The target is a four helix bundle protein from Candidatus Kuenenbacteria.

Target sequence: MDYQNNTRNPEDLYARIKKFVVEVIRLVEKLPHDTIGYRIGGQLVDSSGSIGANYAEAQSSRSKKEFGAICGIALKESKETLFWLEIIKDSNIVNENLDSLIDECQQLSKILAKIIINCYQNQK

Starting binder sequence: NKELGKAFSDYLNEQMAINEEFAKLADKVHDGEDLSDEEEDKFEELIAEAFEEFLEIIEEANQ

Structure prediction before any mutation:
Amino acid sequence: MDYQNNTRNPEDLYARIKKFVVEVIRLVEKLPHDTIGYRIGGQLVDSSGSIGANYAEAQSSRSKKEFGAICGIALKESKETLFWLEIIKDSNIVNENLDSLIDECQQLSKILAKIIINCYQNQK
Amino acid sequence: NKELGKAFSDYLNEQMAINEEFAKLADKVHDGEDLSDEEEDKFEELIAEAFEEFLEIIEEANQ
């Protein structure tokens, strides 16, 4: 099994997360410059940025269990990011197809979930 | 914070002991088996929900 080909390499995943966050920032720039757009944009920047920030922090962990818990925070942030992306899509507040960005957010969440479970003590 | 990581590990083991589907999916991931799209969606949901519930427990204990 070659886990490195599935973006499970920490450096590859971190780069993938950063690229995703940059794409979220580009979407936020297209939101309406009004109360709704400003509030949703702030939430998106905070949550998507936190995915990357927590994954980077996890790299300094002293144990696999600590690594897993910090990745749990990154997963939580990816779920919040997904929520706001879906709100933008469903509310039609931008003239933008969000399906690929939503899919990428979902893929990041799935990768993080697998990383987390592989950190627990019942490892074979 | 090593105490938090150990506490979450213990919580996950407890959840897998009471949820057979969760335990089976976790075993597949641990063994490197491919999950179907439905299994991946369910597993991600189970992990995310477990972490959210764990955080709520920790917050309540620290009041």
């Amino acid at each position: 099994m070659d886990y490195q080909n599935n973006t499970r390499n920490p450096e590859d995943l971190y780069a993938r997360i950063k690229k995703f966050v940059v794409e979220v920032i580009r979407l936020v720039e297209k939101l309406p410059h009004d109360t709704i757009g400003y509030r949703i944009g702030g939430q998106l920047v905070d949550s998507s940025g936190s995915i990357g920030a927590n994954y980077a922090e996890a790299q300094s962990s002293r144990s696999k269990k600590e690594f897993g818990a910090i990745c749990g925070i990154a997963l939580k942030e990816s779920k919040e990011t997904l929520f706001w992306l879906e709100i933008i899509k469903d509310s039609n507040i931008v003239n933008e197809n969000l399906d690929s960005l939503i899919d990428e957010c979902q893929q990041l969440s799935k990768i993080l979930a697998k990383i987390i479970i592989n950190c627990y003590q019942n490892q074979k | 914070n090593k105490e938090l990581g150990k506490a979450f590990s213990d919580y996950l083991n407890e959840q897998m002991a009471i949820n057979e589907e969760f335990a089976k999916l976790a075993d597949k991931v641990h063994d490197g088996e491919d999950l179907s799209d439905e299994e991946e969606d369910k597993f991600e949901e189970l992990i995310a929900e477990a972490f959210e519930e764990f955080l709520e427990i920790i917050e309540e204990a620290n009041q």

Nothing here was measured experimentally: the structures and the effects on binding are all computational predictions.

## Mutant 1: D41E

D41E ranks far worse than the starting design, which remains the parent sequence. D41, on binder helix 3, forms a salt bridge with target K110. Glutamate keeps the charge and adds only a methylene, yet this mutant cannot be placed on the target with confidence. With no reliable new contacts to compare, the size of the setback is unexplained.

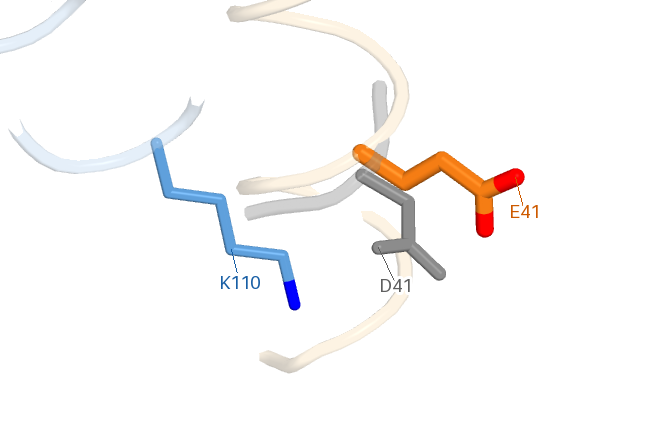
D41E beside target K110, with the old side chain in gray, the new one in orange and target residues in blue, as in all the close-ups. The close-ups each come from a single predicted structure, whose polar contacts are dashed; the discussion ignores those that don't recur across predictions.

## Mutant 2: I47V

I47V is predicted to improve binding and is carried forward. From helix 3, the isoleucine lies against a hydrophobic patch made of target L75, A113, I116 and I117. Valine, still beta-branched but a carbon smaller, keeps all of these except I117. Meanwhile binder F43 gains target K114, and binder F51 gains target K76. The smaller side chain may let the helix settle more comfortably against the target.

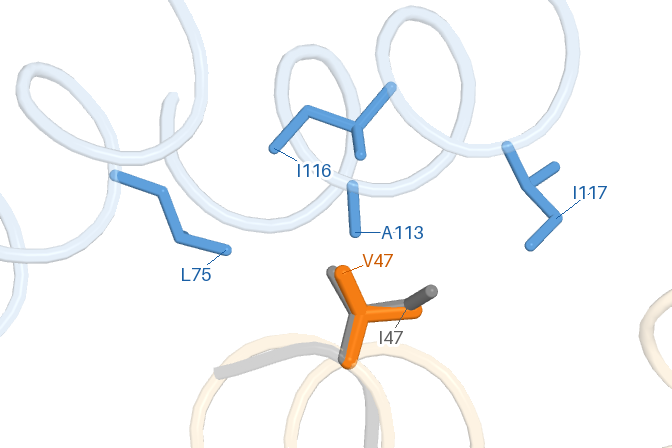
I47V among target L75, A113, I116 and I117.

## Mutant 3: D27Q

With D27Q the ranking is essentially unchanged, and the parent sequence stays. Neither aspartate nor glutamine makes a lasting contact with the target from this position on helix 2, which is probably why removing the negative charge matters so little.

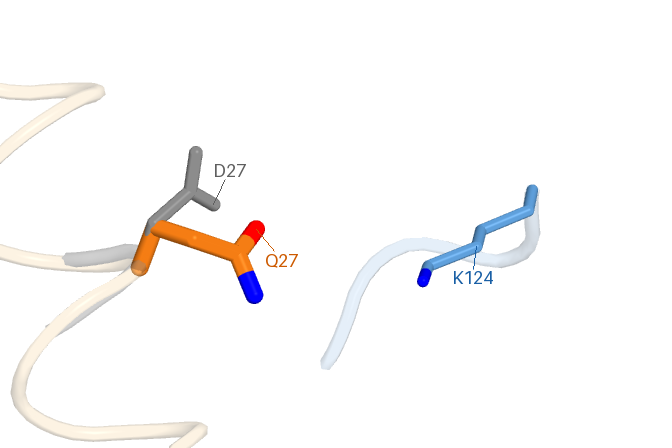
D27Q, shown with target K124.

## Mutant 4: F51V

The modelled interaction gets stronger with F51V, which joins I47V in the parent sequence. The phenylalanine on helix 3 spreads over target G72, I73 and K76, whereas valine touches only G72. Glycine leaves the target's backbone exposed, and a compact side chain may sit against it more easily than a ring does. That is only an inference, since the lost contacts do not themselves explain a gain.

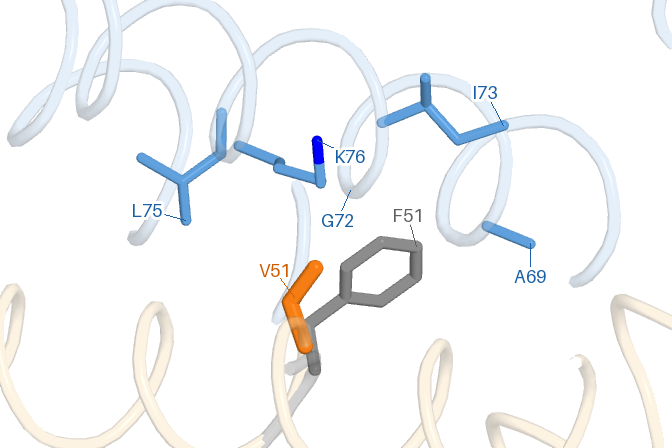
F51V with target A69, G72, I73, L75 and K76.

## Mutant 5: H30L, F43L, E44V and V51F

Together, H30L, F43L, E44V and V51F are predicted to be tolerated, but they bring no gain and are not kept. On helix 2, H30 hydrogen-bonds to the backbone of target I117 and touches I117, N118 and Q121; leucine retains only the packing against I117. On helix 3, L43 keeps target I117 but gives up A113 and K114, V44 loses target A113 and the salt bridge to K79, and the restored F51 regains target I73.

Elsewhere, binder E40 gains a salt bridge to target K110 and binder V47 reaches I117, while binder L4 and M16 lose target A69 and I117, respectively. Gains and losses may cancel, but the individual effects cannot be separated here.

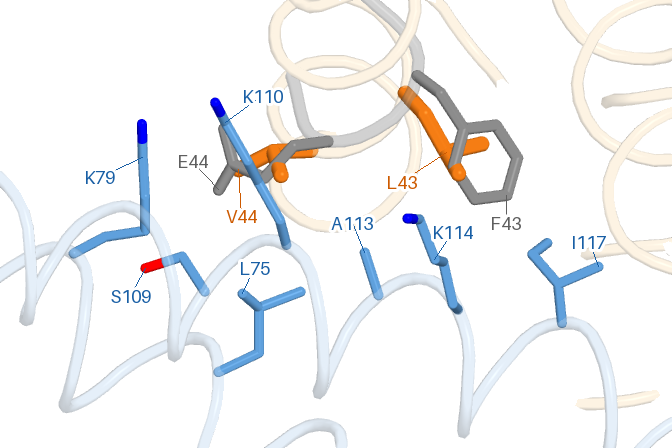
E44V and F43L with target L75, K79, S109, K110, A113, K114 and I117.

## Mutant 6: G5P

G5P ranks level with the parent sequence, so glycine stays. Near the start of helix 1, G5 only grazes target K65, E66, A69 and Y120. The proline ring rests more fully against K65 and E66, while binder L4 loses target A69. Proline is probably acceptable because a residue this near a helix's beginning has less need of a backbone NH for hydrogen bonding.

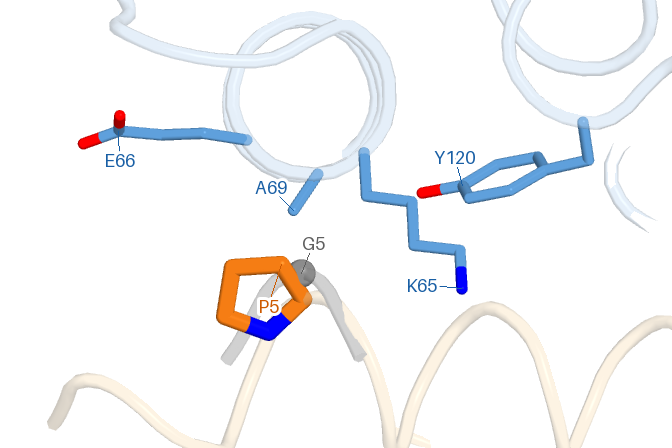
G5P near target K65, E66, A69 and Y120.

## Mutant 7: F8L

F8L is predicted to be severely damaging and is discarded. The ring of F8, on helix 1, spans target A69, I116 and Y120, linking two target helices. Leucine touches A69 and I73, on just one of them, and the binder shifts position. Binder L4 loses target A69 as L12 picks it up, and target Y120 trades binder S9 and L12 for M16 and V29. Hydrophobicity alone seems insufficient here; the ring's reach may be what holds helix 1 in register.

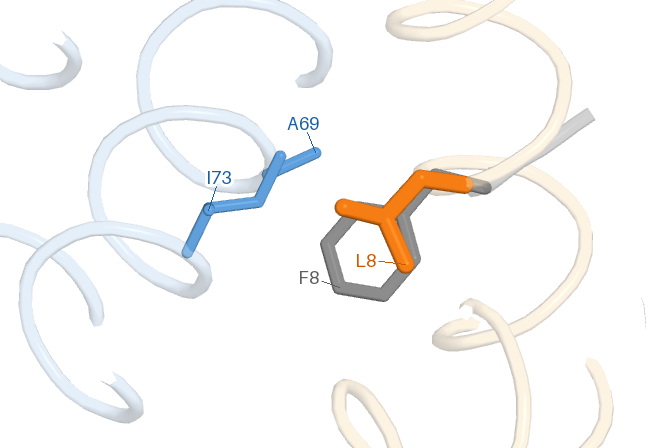
F8L with target A69 and I73, the old binder superimposed on the new pose.

## Mutant 8: E40D

E40D is predicted to be harmless, though no improvement, and is not adopted. Both acids form a salt bridge from helix 3 to target K114, and aspartate also lies against target K110. The long, flexible lysine can presumably meet a carboxylate at either distance.

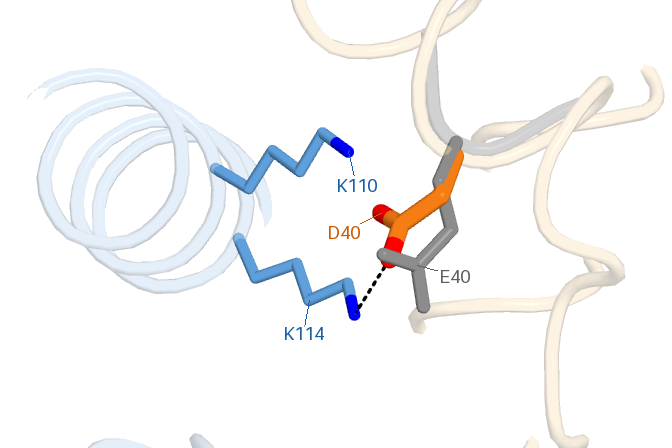
E40D with target K110 and K114.

## Mutant 9: E44V

On its own, E44V leaves the modelled interaction about as strong as before, and the parent sequence is unchanged. Valine stays against target S109 and K110 but loses A113 and K79, salt bridge included. Around it, the salt bridge to target K110 passes from binder D41 to E40, and target I117 exchanges binder M16 and V29 for F22 and V47. The pairing with K79 looks dispensable, perhaps because surface charges are already well satisfied by water.

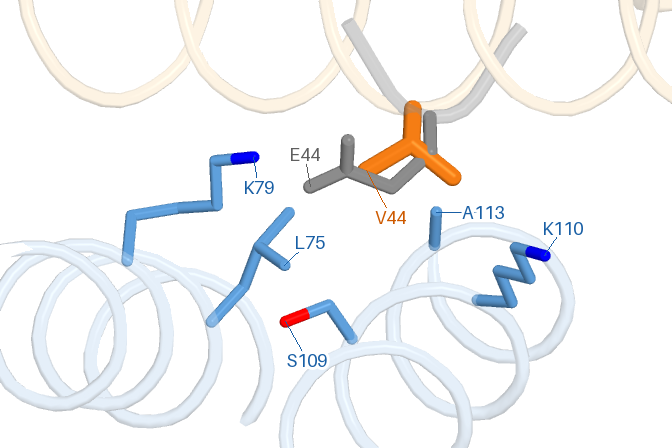
E44V with target L75, K79, S109, K110 and A113.

## Mutant 10: G5P, S9F, N13E and H30I

The combination of G5P, S9F, N13E and H30I is predicted to be advantageous, and all four enter the parent sequence. Where S9 touches target K65 and Y120, F9 also reaches G68, I116 and C119, laying another ring across two target helices. P5 meets target K65, E66 and A69, and E13 leans on target Y120, whereas N13 has no stable partner. On helix 2, I30 keeps target I117 and Q121 but loses N118 and the histidine's backbone hydrogen bond.

Target Y120 also gains binder M16 while losing F8 and L12, and binder L4 leaves target A69. The broad nonpolar contact of F9 is a tempting explanation, but only G5P has been tried alone, without effect, so the credit belongs to the set.

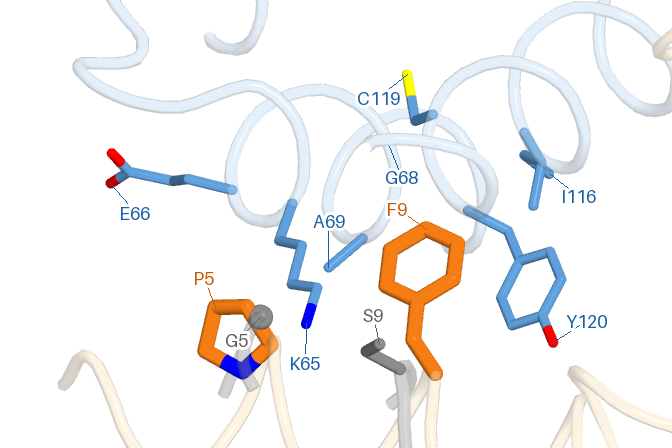
S9F and G5P with target K65, E66, G68, A69, I116, C119 and Y120.

## Mutant 11: D41Q

D41Q makes no appreciable difference to the ranking and is not kept. Glutamine still touches target K110, although a neutral amide cannot form the aspartate's salt bridge. The charge therefore seems optional in this parent sequence, and losing that bridge is unlikely to be the whole explanation for D41E.

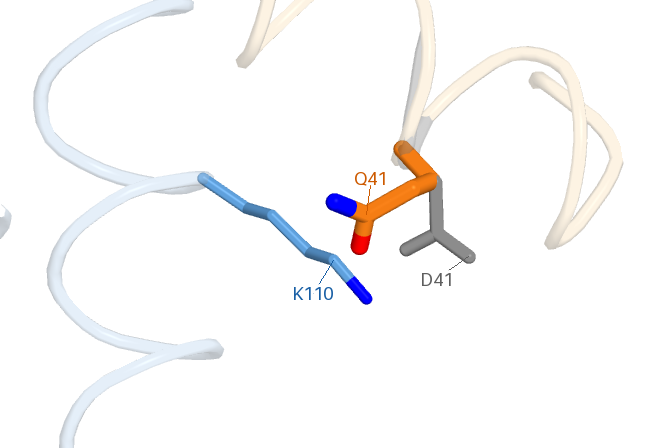
D41Q beside target K110.

## Mutant 12: P5A

Predicted binding holds steady with P5A, and the parent sequence retains proline. Alanine preserves the contacts with target K65 and E66 and drops the one with A69. This suggests that the gain in mutant 10 does not depend on the proline ring.

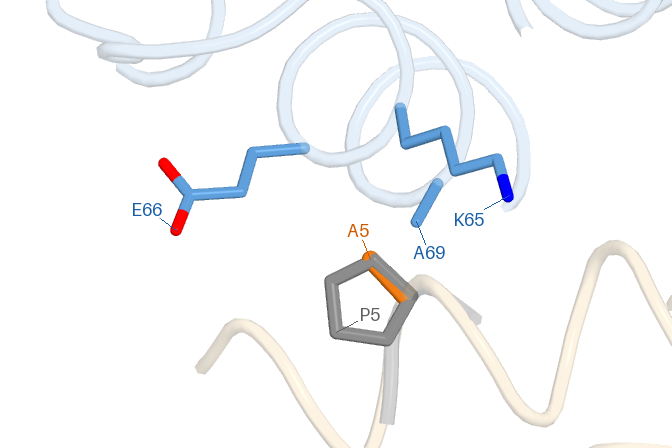
P5A with target K65, E66 and A69.

## Mutant 13: I30R

I30R is predicted to be tolerated, without a benefit that would carry it forward. Arginine keeps the contact with target I117 and exchanges Q121 for Y120. Its aliphatic stem can probably stand in for isoleucine while the charged tip stays solvated.

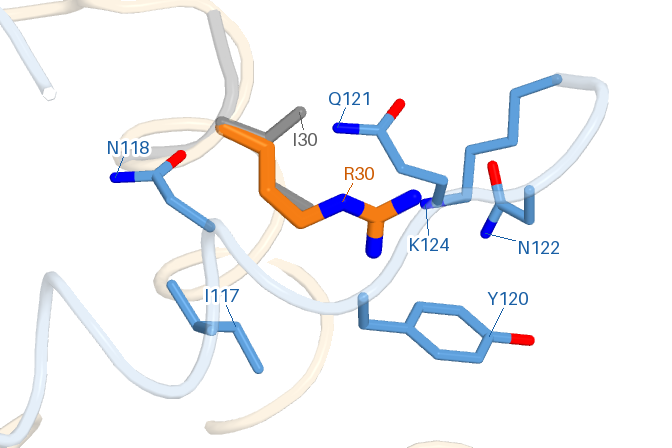
I30R with target I117, N118, Y120, Q121, N122 and K124.

## Mutant 14: F8I, I30L, D41Q and V51L

When F8I, I30L, D41Q and V51L are combined, the modelled interaction gets much weaker, and the set is dropped. I8 holds target A69 but loses I116. L30 keeps target I117 and Q121, Q41 touches target K110 without a salt bridge, and L51 still meets only target G72.

Suspicion falls on F8I, because F8L also loses I116 and fares badly, while D41Q alone is neutral. It is not isolated, however, and the extra bulk at binder position 51 could contribute.

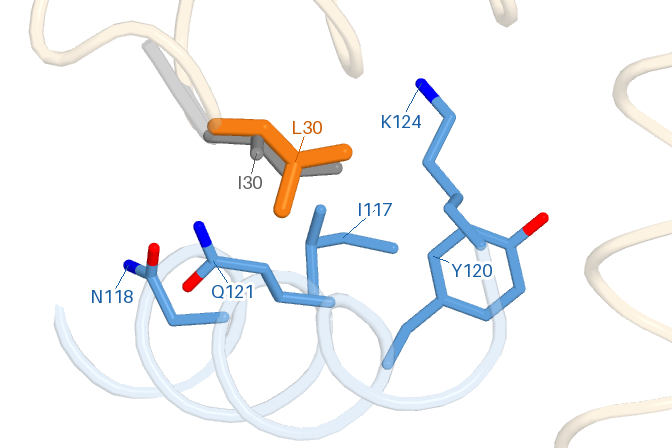
I30L, one of the four mutations, with target I117, N118, Y120, Q121 and K124.

## Mutant 15: F43Y

F43Y is predicted to impair binding, so phenylalanine stays. Tyrosine keeps the ring's contacts with target A113, K114 and I117 and adds a hydrogen bond to the A113 backbone, but binder V47 loses target I116. Taking a hydroxyl out of water and fitting it into this largely nonpolar patch may cost more than the new bond returns.

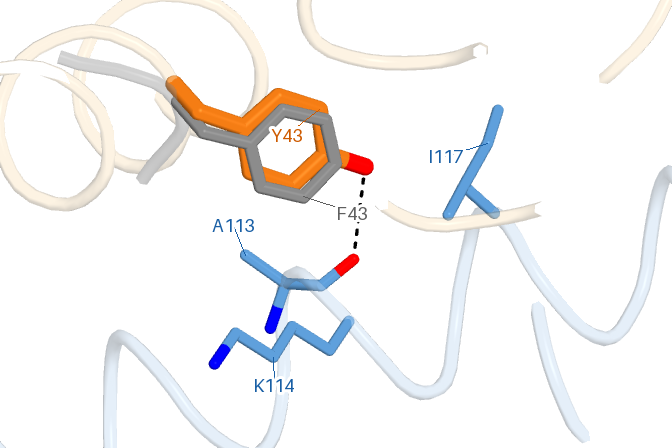
F43Y against target A113, K114 and I117.

## Mutant 16: M16L

M16L ranks about the same as the parent sequence and is not retained. From helix 1, methionine reaches both target I117 and Y120, while the shorter, branched leucine reaches only Y120. Binder L12 also comes into contact with that tyrosine, which may offset the loss.

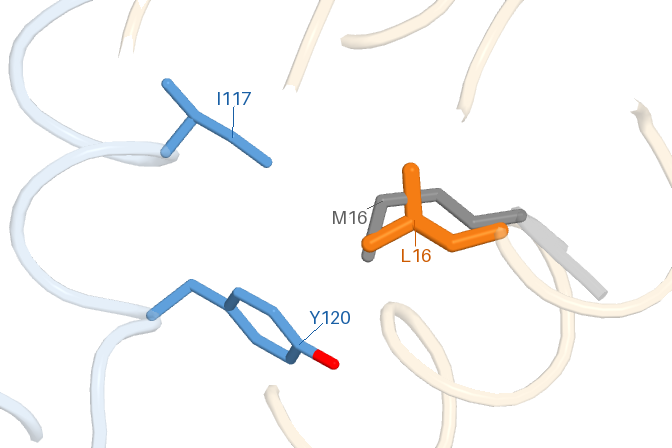
M16L with target I117 and Y120.

## Mutant 17: I30L

Taken alone, I30L is predicted to be neither helpful nor harmful, and isoleucine remains. Both isomers touch target I117 and Q121, so the position of the branch appears unimportant. This also makes I30L an unlikely cause of the drop in mutant 14.

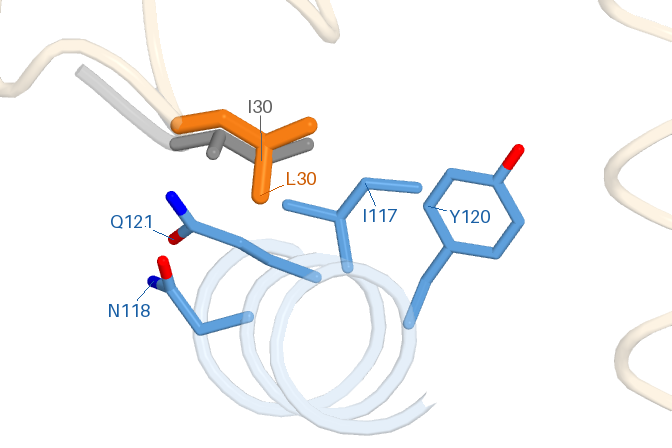
I30L with target I117, N118, Y120 and Q121.

## The resulting design

The best design overall is mutant 10, which carries G5P, S9F, N13E, H30I, I47V and F51V. It ranks far better than the starting design, and its interface is predicted with confidence.

Final binder sequence: NKELPKAFFDYLEEQMAINEEFAKLADKVIDGEDLSDEEEDKFEELVAEAVEEFLEIIEEANQ

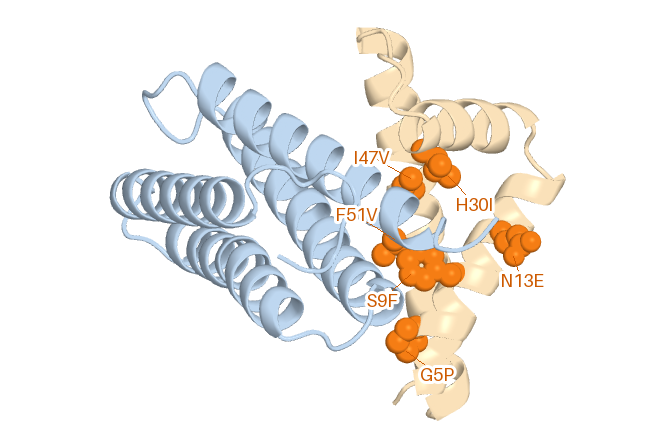
The whole final complex, with the target in pale blue, the binder in pale orange and the side chains that differ from the start as orange spheres.

## What this target wants from a binder

The predictions favor aromatic rings on binder helix 1 that bridge the target helix bearing K65 and A69 and the one bearing I116 and Y120. Phenylalanine at position 8 has the clearest support, as both mutants with an aliphatic replacement rank far worse. F9 makes a similar bridge, though its benefit is seen only together with P5, E13 and I30.

On helix 3, the predictions favor compact hydrophobic residues at positions 47 and 51. Valine does better than isoleucine against target L75, A113 and I116, and better than phenylalanine opposite target G72. Binder position 43 is best left nonpolar, joining M16, A26, V29 and I30 around target I117.

Binder E40, D41 and E44 pair with target K114, K110 and K79, respectively, but the first can be shortened, or either of the others neutralized, at little predicted cost. Binder positions 5 and 30 accept varied side chains, and leucine at 16 and glutamine at 27 are tolerated. The changes to avoid, by these predictions, are removing the ring at position 8, adding a hydroxyl to the ring at 43 and, for reasons the contacts do not reveal, placing glutamate at 41.